# Fitting a nanobody to a mixed polar and nonpolar site on a bacterial thioesterase

The site on this bacterial thioesterase posed two chemical problems at once. Methionine, isoleucine, leucine and phenylalanine side chains offered nonpolar surface to bury, but among them lay glutamates, serines, a glutamine and an arginine. A binder covering such a largely helical surface had to fit the hydrocarbon closely while compensating the polar groups for the water they lost.

Target sequence: MPKITFELQVYPFDIDFIGHVNNSVYIQWMEIGRTKLLEAIGMPIQEIVQQGFAPVLVETNIVYKTPLYLGECVQVEMWISQLKNVSAIMQFCFYNQQRILAAQGWQKGLFVDKQTLRPRRLGSEERSLFLPYVHSSVDAQGTNLLISAP

Starting nanobody (VHH) sequence: QVQLVESGGGSVQAGGSLRLSCAASGNTSSIKSMGWFRQGPGKEREGVASIWTINGAAYYTDSVKGRFTISQDNAKNTIYLQMNSLKPEDTAMYFCAGRRILFGRFSDEKDYDYWGRGTQVTVSS

The two are predicted to dock like this:
């Protein structure tokens, strides 16, 4: 079962004055993951927008476990833990170079019609593009990460 | 300026198999999904199967699930419909279609931009 995986480098502009990656930077990293997912399933954001729709977020949850520091390489894993007719819950794990879980979280997203701003229901055909990325959460120790997300 | 050309139609007895092909040519890079429609005698045209060109994910109408398989060969810009366990009610003119939109329905003809001329499939009892 594929996941979206990628690496990021920590740059000085990611660091707060305490020397840790700023908590808000993880939100930007999550957006990179969502962008890569949409590209992988053939729904790049610019084409979605050209067709009159937009991907939007309604919720974000992040738990910060271990700080990340300047110069580190961050390994990101992303997948879908719940796919409904209207929305999806996307899971994220951020690992440091030693494969220690530095942060984890989830986002709930959906598509809206740009003109009306109302949610766009995903049909069976659209959902079939996402299904390869839908699976159970597992952490670095093999523990099931099925959290009661909304 | 996309052309879709079907082939592989013909006559078979019930229980038999046929494989339809649809070759796409021209400016095909904008096509997001391709599929098959059919129109039987005295019936409205209906969607049969569709496939996402990016990853090959497929969708089928209920009456053909388990019997028909849609597939693609991206190197040849061609899709196929393998039709097994054919029944007389599968008798129809089969049309290849392509669409550019992401948020359409495989069964809605107005969502498709390109159409082939059709190939006849006849299943005798």
């Amino acid at each position: 079962m594929p996941k979206i995986t990628f690496e990021l480098q920590v740059y000085p502009f990611d660091i707060d004055f305490i020397g840790h990656v700023n908590n808000s930077v993880y939100i930007q990293w999550m957006e990179i993951g969502r962008t890569k997912l949409l590209e992988a399933i053939g729904m790049p954001i610019q084409e979605i927008v050209q067709q009159g729709f937009a991907p939007v977020l309604v919720e974000t949850n992040i738990v910060y476990k271990t700080p990340l520091y300047l110069g580190e390489c961050v390994q990101v894993e992303m997948w879908i833990s719940q796919l409904k007719n209207v929305s999806a819950i996307m899971q994220f794990c951020f690992y440091n170079q030693q494969r220690i879980l530095a942060a984890q979280g989830w986002q709930k997203g959906l598509f809206v019609d740009k003109q009306t701003l109302r949610p766009r229901r995903l049909g069976s055909e659209e959902r079939s593009l996402f299904l390869p990325y839908v699976h159970s959460s597992v952490d670095a120790q093999g523990t099931n990460l099925l959290i009661s997300a909304p | 300026q996309v052309q879709l050309v079907e082939s592989g139609g013909g006559s078979v007895q019930a229980g038999g198999s046929l494989r339809l092909s649809c070759a796409a040519s021209g400016n095909t890079s904008s096509i997001k999904s391709m599929g098959w429609f059919r129109q039987g005698p005295g019936k409205e045209r209906e969607g049969v199967a569709s496939i996402w060109t990016i990853n090959g994910a497929a969708y089928y109408t209920d009456s053909v699930k388990g019997r028909f398989t849609i597939s693609q060969d991206n190197a040849k810009n061609t899709i196929y419909l393998q039709m097994n366990s054919l029944k007389p009610e599968d008798t129809a003119m089969y049309f290849c279609a392509g669409r550019r939109i992401l948020f359409g329905r495989f069964s809605d003809e107005k969502d498709y931009d390109y159409w082939g001329r059709g190939t006849q499939v006849t299943v005798s009892s």

Every structure and binding outcome described here came from computation rather than experiment. Residues are numbered sequentially along each chain, not by an antibody scheme.

At the start, the binder's CDR3 placed Leu102 and Phe103 against the nonpolar patch around target Met43. Target Glu125 was surrounded by binder Ser50, Trp52, Tyr59, Arg99 and Phe106, while binder Lys32 formed a salt bridge with target Glu47. Each trial was built on and compared with the best design so far, called the parent. All replacements were in the binder.

## Trial 1: p.Trp52Ile + p.Phe103Trp + p.Phe106Tyr

Replacing these three aromatic residues gave a design that ranked worse. In the parent, CDR2 Trp52 lay against target Glu125 and Leu129 and hydrogen-bonded to Ser128, Phe103 occupied the nonpolar patch, and Phe106 touched target Glu125. The variant could not be placed reliably, so its contacts were unknown. Loss of the indole at 52 or crowding at 103 may have contributed.

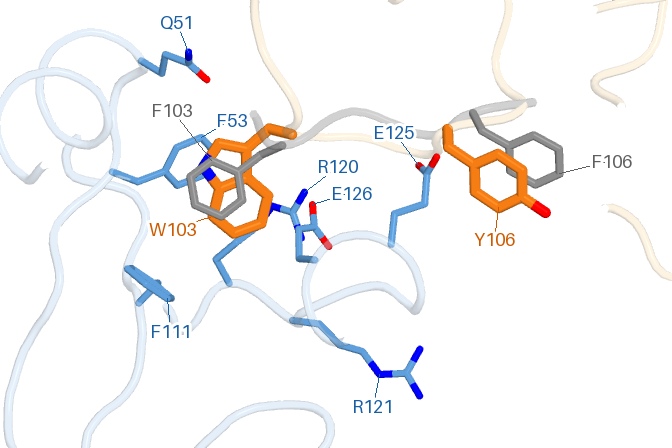
Binder p.Phe103Trp + p.Phe106Tyr, overlaid on the parent's pose near target Phe53, Arg120 and Glu125, with old side chains gray, new ones orange and target residues blue. The close-ups each come from a single predicted structure, whose polar contacts are dashed; the description keeps to bonds found in a majority of the models.

## Trial 2: p.Asn55Tyr + p.Gly104Ile

The predicted effect of enlarging Asn55 and Gly104 was negative. Asn55 in CDR2 had only grazed target Leu129, and Gly104 in CDR3 had brushed target Arg120, Glu125 and Glu126. No dependable complex emerged, but a branched side chain may have been hard to fit where glycine had let the loop approach the target.

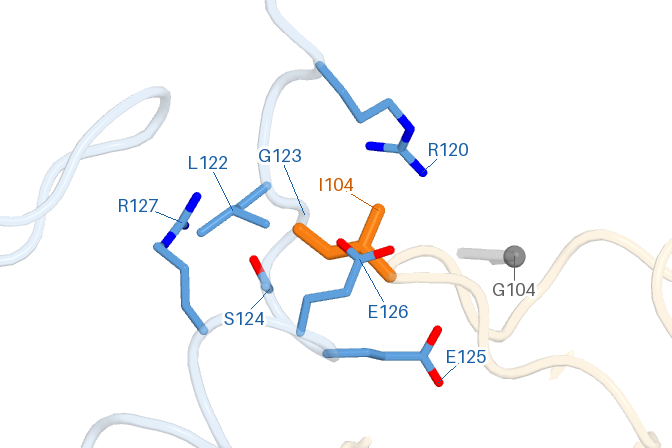
Binder p.Gly104Ile, overlaid on the parent's pose beside target Arg120, Glu125 and Glu126.

## Trial 3: p.Ile54Tyr + p.Arg99Lys

With tyrosine at 54 and lysine at 99, predicted affinity fell. Ile54 in CDR2 had rested on target Ile41 and Gly42, and Arg99 in CDR3 had formed a salt bridge with target Glu125. The new binding geometry was uncertain. Tyrosine may have been too bulky, or lysine may have kept the charge without the necessary reach.

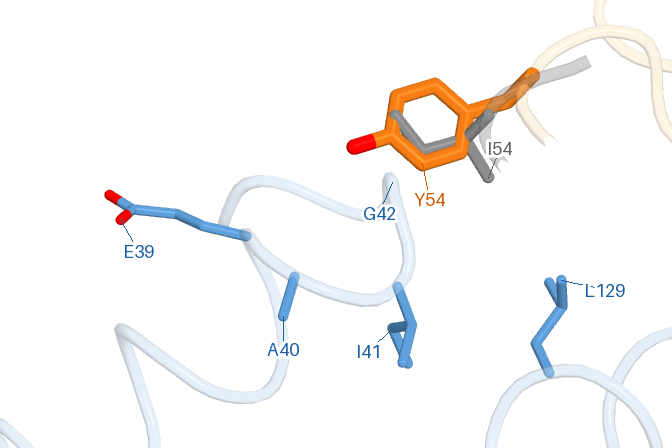
Binder p.Ile54Tyr near target Ile41, Gly42 and Leu129.

## Trial 4: p.Phe103Met

Methionine in place of Phe103 reduced predicted binding. The ring had contacted target Met43, Ile48, Phe53, Phe111, Arg120 and Glu126, and without it the nanobody found no convincing placement. Because this replacement stood alone, it suggested that nonpolar character was insufficient here: a flat, rigid ring probably filled the patch better than a flexible thioether.

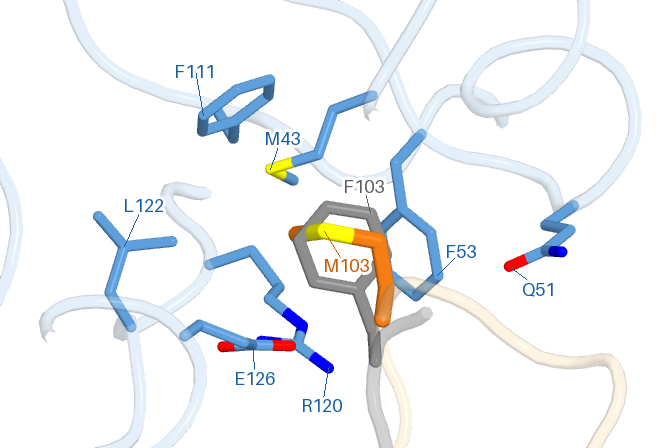
Binder p.Phe103Met among target Met43, Phe53, Phe111 and Arg120.

## Trial 5: p.Asn55Arg + p.Ile101Gly + p.Phe103Leu

The design carrying Arg55, Gly101 and Leu103 ranked lower. Asn55 and Ile101 had made only glancing contact, with target Leu129 and Gln51 respectively, whereas Phe103 had been extensively packed. The variant's interface remained unresolved. Loss of the ring was a plausible cause given the methionine result, although glycine could also have loosened CDR3.

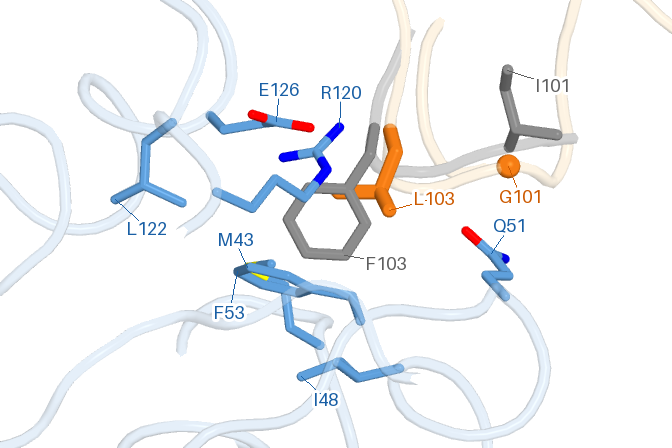
Binder p.Ile101Gly + p.Phe103Leu with target Met43, Ile48, Gln51 and Phe53.

## Trial 6: p.Tyr59Arg + p.Leu102Gly

Predicted affinity fell with arginine at 59 and glycine at 102. Tyr59 in CDR2 had leaned on target Ser124 and Glu125, while Leu102 had covered target Met43 and Gln51. No trustworthy pose showed what followed, but glycine had no side chain with which to reproduce leucine's packing, a possible reason for the decline.

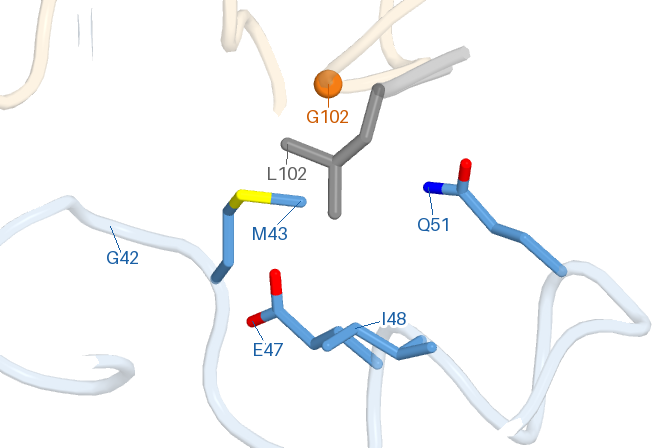
Binder p.Leu102Gly, overlaid on the parent's pose near target Met43, Ile48 and Gln51.

## Trial 7: p.Ile101Arg + p.Leu102Ile + p.Arg105Lys

These three CDR3 replacements improved predicted binding, and the variant became the parent. Ile102 retained leucine's contact with target Met43 and its backbone hydrogen bond to Gln51, though not its packing against Gln51. Arg101 and Lys105, like their predecessors, scarcely reached the target.

Their neighbours changed more. The Phe103 backbone exchanged a hydrogen bond to target Arg120 for one to Gln51, the residue gained contact with target Leu122, and the Gly104 backbone bonded to target Glu126. In CDR2, Ile54 lost its packing against target Gly42, as did Ala57 against target Ser128. The gain may have come from a reseated CDR3, but no single replacement could be credited.

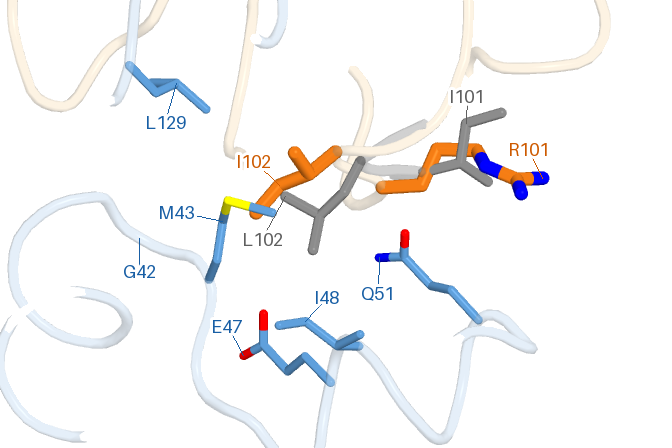
Binder p.Ile101Arg + p.Leu102Ile beside target Met43, Glu47 and Gln51.

## Trial 8: p.Ile54Val + p.Phe103Tyr + p.Gly104Pro

Together, Val54, Tyr103 and Pro104 ranked far worse than the new parent. Ile54 had touched target Ile41, Phe103 had filled the nonpolar patch, and Gly104 had hydrogen-bonded to target Glu126. Without a credible model of the complex, the causes could only be inferred. Tyrosine added a hydroxyl that might have been costly to bury, while proline removed a backbone NH and constrained the loop.

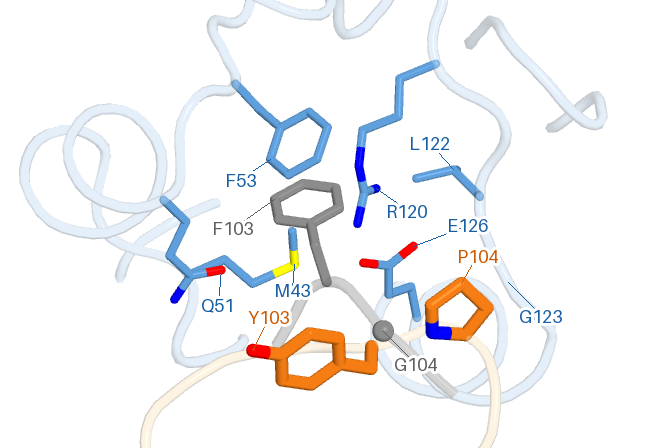
Binder p.Phe103Tyr + p.Gly104Pro near target Met43, Phe53, Leu122 and Glu126.

## Trial 9: p.Trp52Val + p.Ile54Gln

Valine at 52 with glutamine at 54 had a strongly negative predicted effect. Trp52 had combined packing against target Glu125 and Leu129 with hydrogen bonds to Ser128 and the Glu125 backbone. The variant's position was poorly defined. Valine offered neither the indole's breadth nor its NH, and glutamine may have been a poor partner for nonpolar target Ile41.

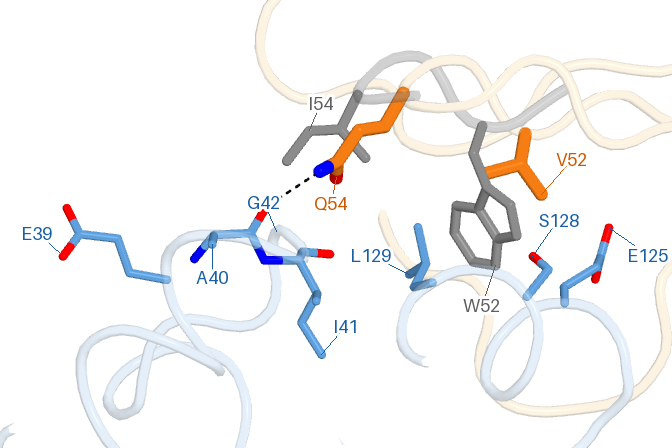
Binder p.Trp52Val + p.Ile54Gln with target Ile41, Glu125, Ser128 and Leu129.

## Trial 10: p.Ser50His

Histidine at 50 left predicted binding essentially unchanged and was not retained. This CDR2 position traded serine's hydrogen bond to target Glu125 for packing against the same residue. Binder Arg99 lost its salt bridge and Phe103 its contact with target Leu122, while Ala57 and Ile102 gained contacts with target Ser128 and Glu47 respectively. The gains and losses apparently balanced.

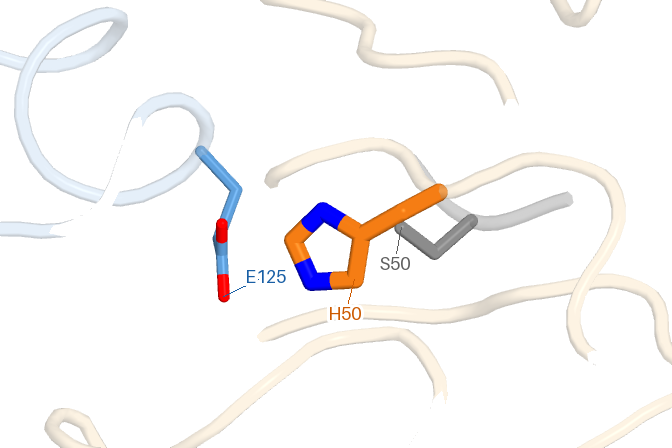
Binder p.Ser50His beside target Glu125.

## Trial 11: p.Tyr59Trp + p.Arg101Phe

The variant with Trp59 and Phe101 ranked about level with the parent, which was kept. Tyr59 had by then packed along target Ser124, Glu125 and Ser128, hydrogen-bonding to both serines, whereas tryptophan only skimmed Glu125. The Arg99 salt bridge also disappeared. Meanwhile, binder Phe101 and Phe103 gained packing against target Gln51, which may have compensated.

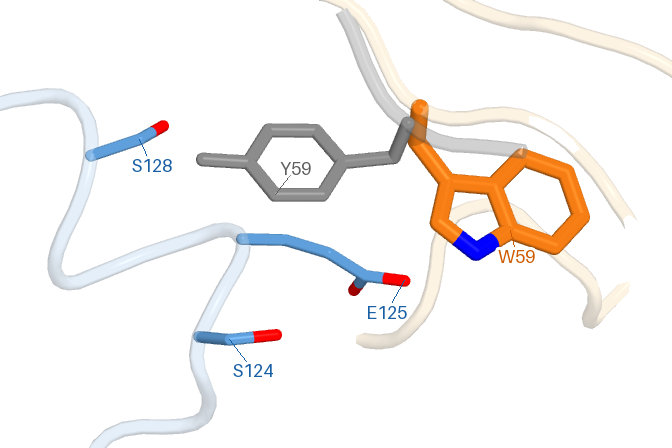
Binder p.Tyr59Trp near target Ser124, Glu125 and Ser128.

## Trial 12: p.Arg99Ile + p.Ile102Val + p.Phe106Ile

Predicted affinity fell sharply with Ile99, Val102 and Ile106. In the parent, the Arg99 side chain and Phe106 backbone had engaged target Glu125, and Ile102 had covered target Met43. No reliable new contacts could be assigned. The salt bridge had been lost without evident cost in trials 10 and 11, so reduced packing or an altered CDR3 shape probably contributed.

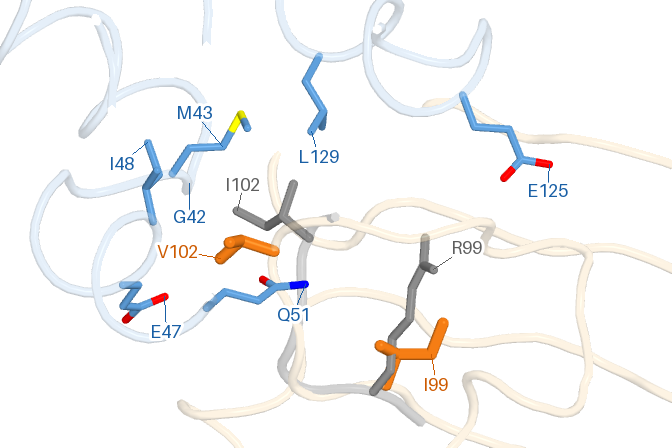
Binder p.Arg99Ile + p.Ile102Val with target Met43, Gln51 and Glu125.

## Trial 13: p.Ser33Lys + p.Tyr59Glu

Lysine at 33 with glutamate at 59 ranked higher, and both were carried forward. Ser33 in CDR1 had hardly reached target Glu125, but the longer, cationic lysine formed a salt bridge with it. Glu59 gave up tyrosine's contacts with target Ser128, yet hydrogen-bonded to Ser124 and the Glu125 backbone and still lay against Glu125. Binder Phe103 gained contact with target Glu126 and lost Leu122. The added charge pair was an attractive explanation, although neither replacement was tested alone.

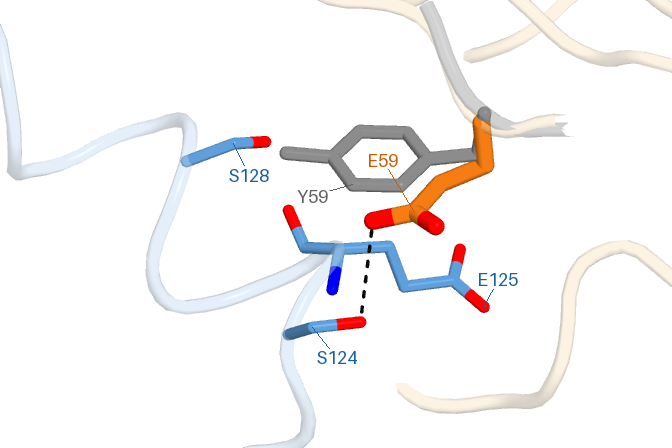
Binder p.Tyr59Glu beside target Ser124, Glu125 and Ser128.

## Trial 14: p.Ile54Val

Shortening Ile54 to valine had a roughly neutral predicted effect, and isoleucine stayed. Both side chains rested on target Ile41, so the extra carbon seemed dispensable. In hindsight, this pointed to Tyr103, Pro104 or both as the likelier source of the loss in trial 8.

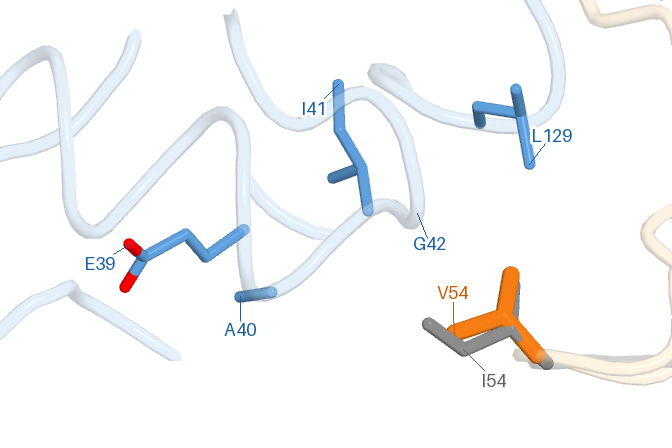
Binder p.Ile54Val near target Ala40, Ile41 and Gly42.

## Trial 15: p.Asp111Asn

With asparagine replacing Asp111, predicted affinity rose, and the replacement was kept. Neither residue at this CDR3 position made a persistent target contact. Elsewhere, binder Phe106 gained packing against target Glu125, while Glu59 lost its hydrogen bonds and Arg99 its salt bridge. These contacts did not explain the improvement. Removing a negative charge may have helped near an acidic site, but that remained conjecture.

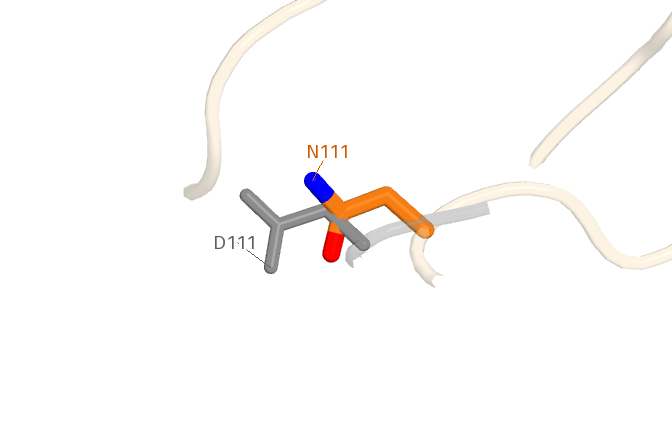
Binder p.Asp111Asn, with no target residue close enough to be drawn.

## The resulting design

The best design carried p.Ser33Lys + p.Tyr59Glu + p.Ile101Arg + p.Leu102Ile + p.Arg105Lys + p.Asp111Asn. It ranked far better than the starting nanobody, and its interface was predicted with moderate confidence.

Final sequence: QVQLVESGGGSVQAGGSLRLSCAASGNTSSIKKMGWFRQGPGKEREGVASIWTINGAAEYTDSVKGRFTISQDNAKNTIYLQMNSLKPEDTAMYFCAGRRRIFGKFSDEKNYDYWGRGTQVTVSS

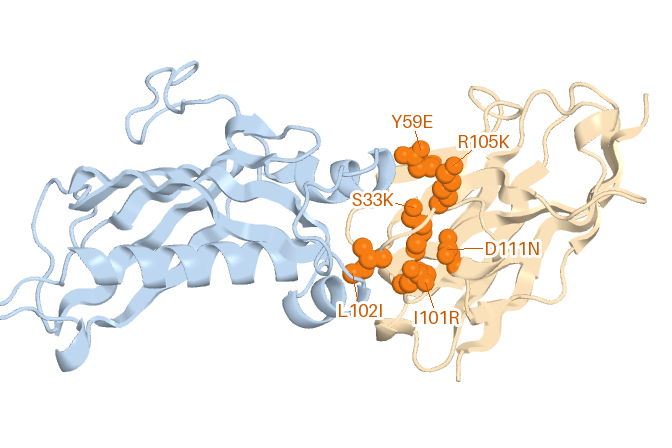
The whole final complex, with the target pale blue, the binder pale orange and side chains that differ from the start as orange spheres.

## What the predictions favored

At the patch formed by target Met43, Ile48 and Phe53, the predictions favored phenylalanine at binder position 103 beside isoleucine or leucine at 102, with backbone hydrogen bonds to target Gln51. Every variant that replaced Phe103 or Gly104, or shortened residue 102, ranked lower, although only p.Phe103Met was tested alone.

Around target Glu125, the favored arrangement combined binder Trp52 and Phe106, which supplied packing and hydrogen bonds, with a salt bridge from Lys33. Binder Lys32 paired with target Glu47, and isoleucine or valine at 54 suited target Ile41. Binder positions 50, 59 and 101 accepted varied chemistry in some combinations. The Arg99 salt bridge appeared dispensable, though both variants that replaced that residue, alongside other changes, ranked worse.

The predictions thus argued against exchanging the aromatics at 52, 103 and 106 for aliphatic side chains, or adding bulk at Gly104. They favored preserving that core while adjusting the shape and charge of the residues around it.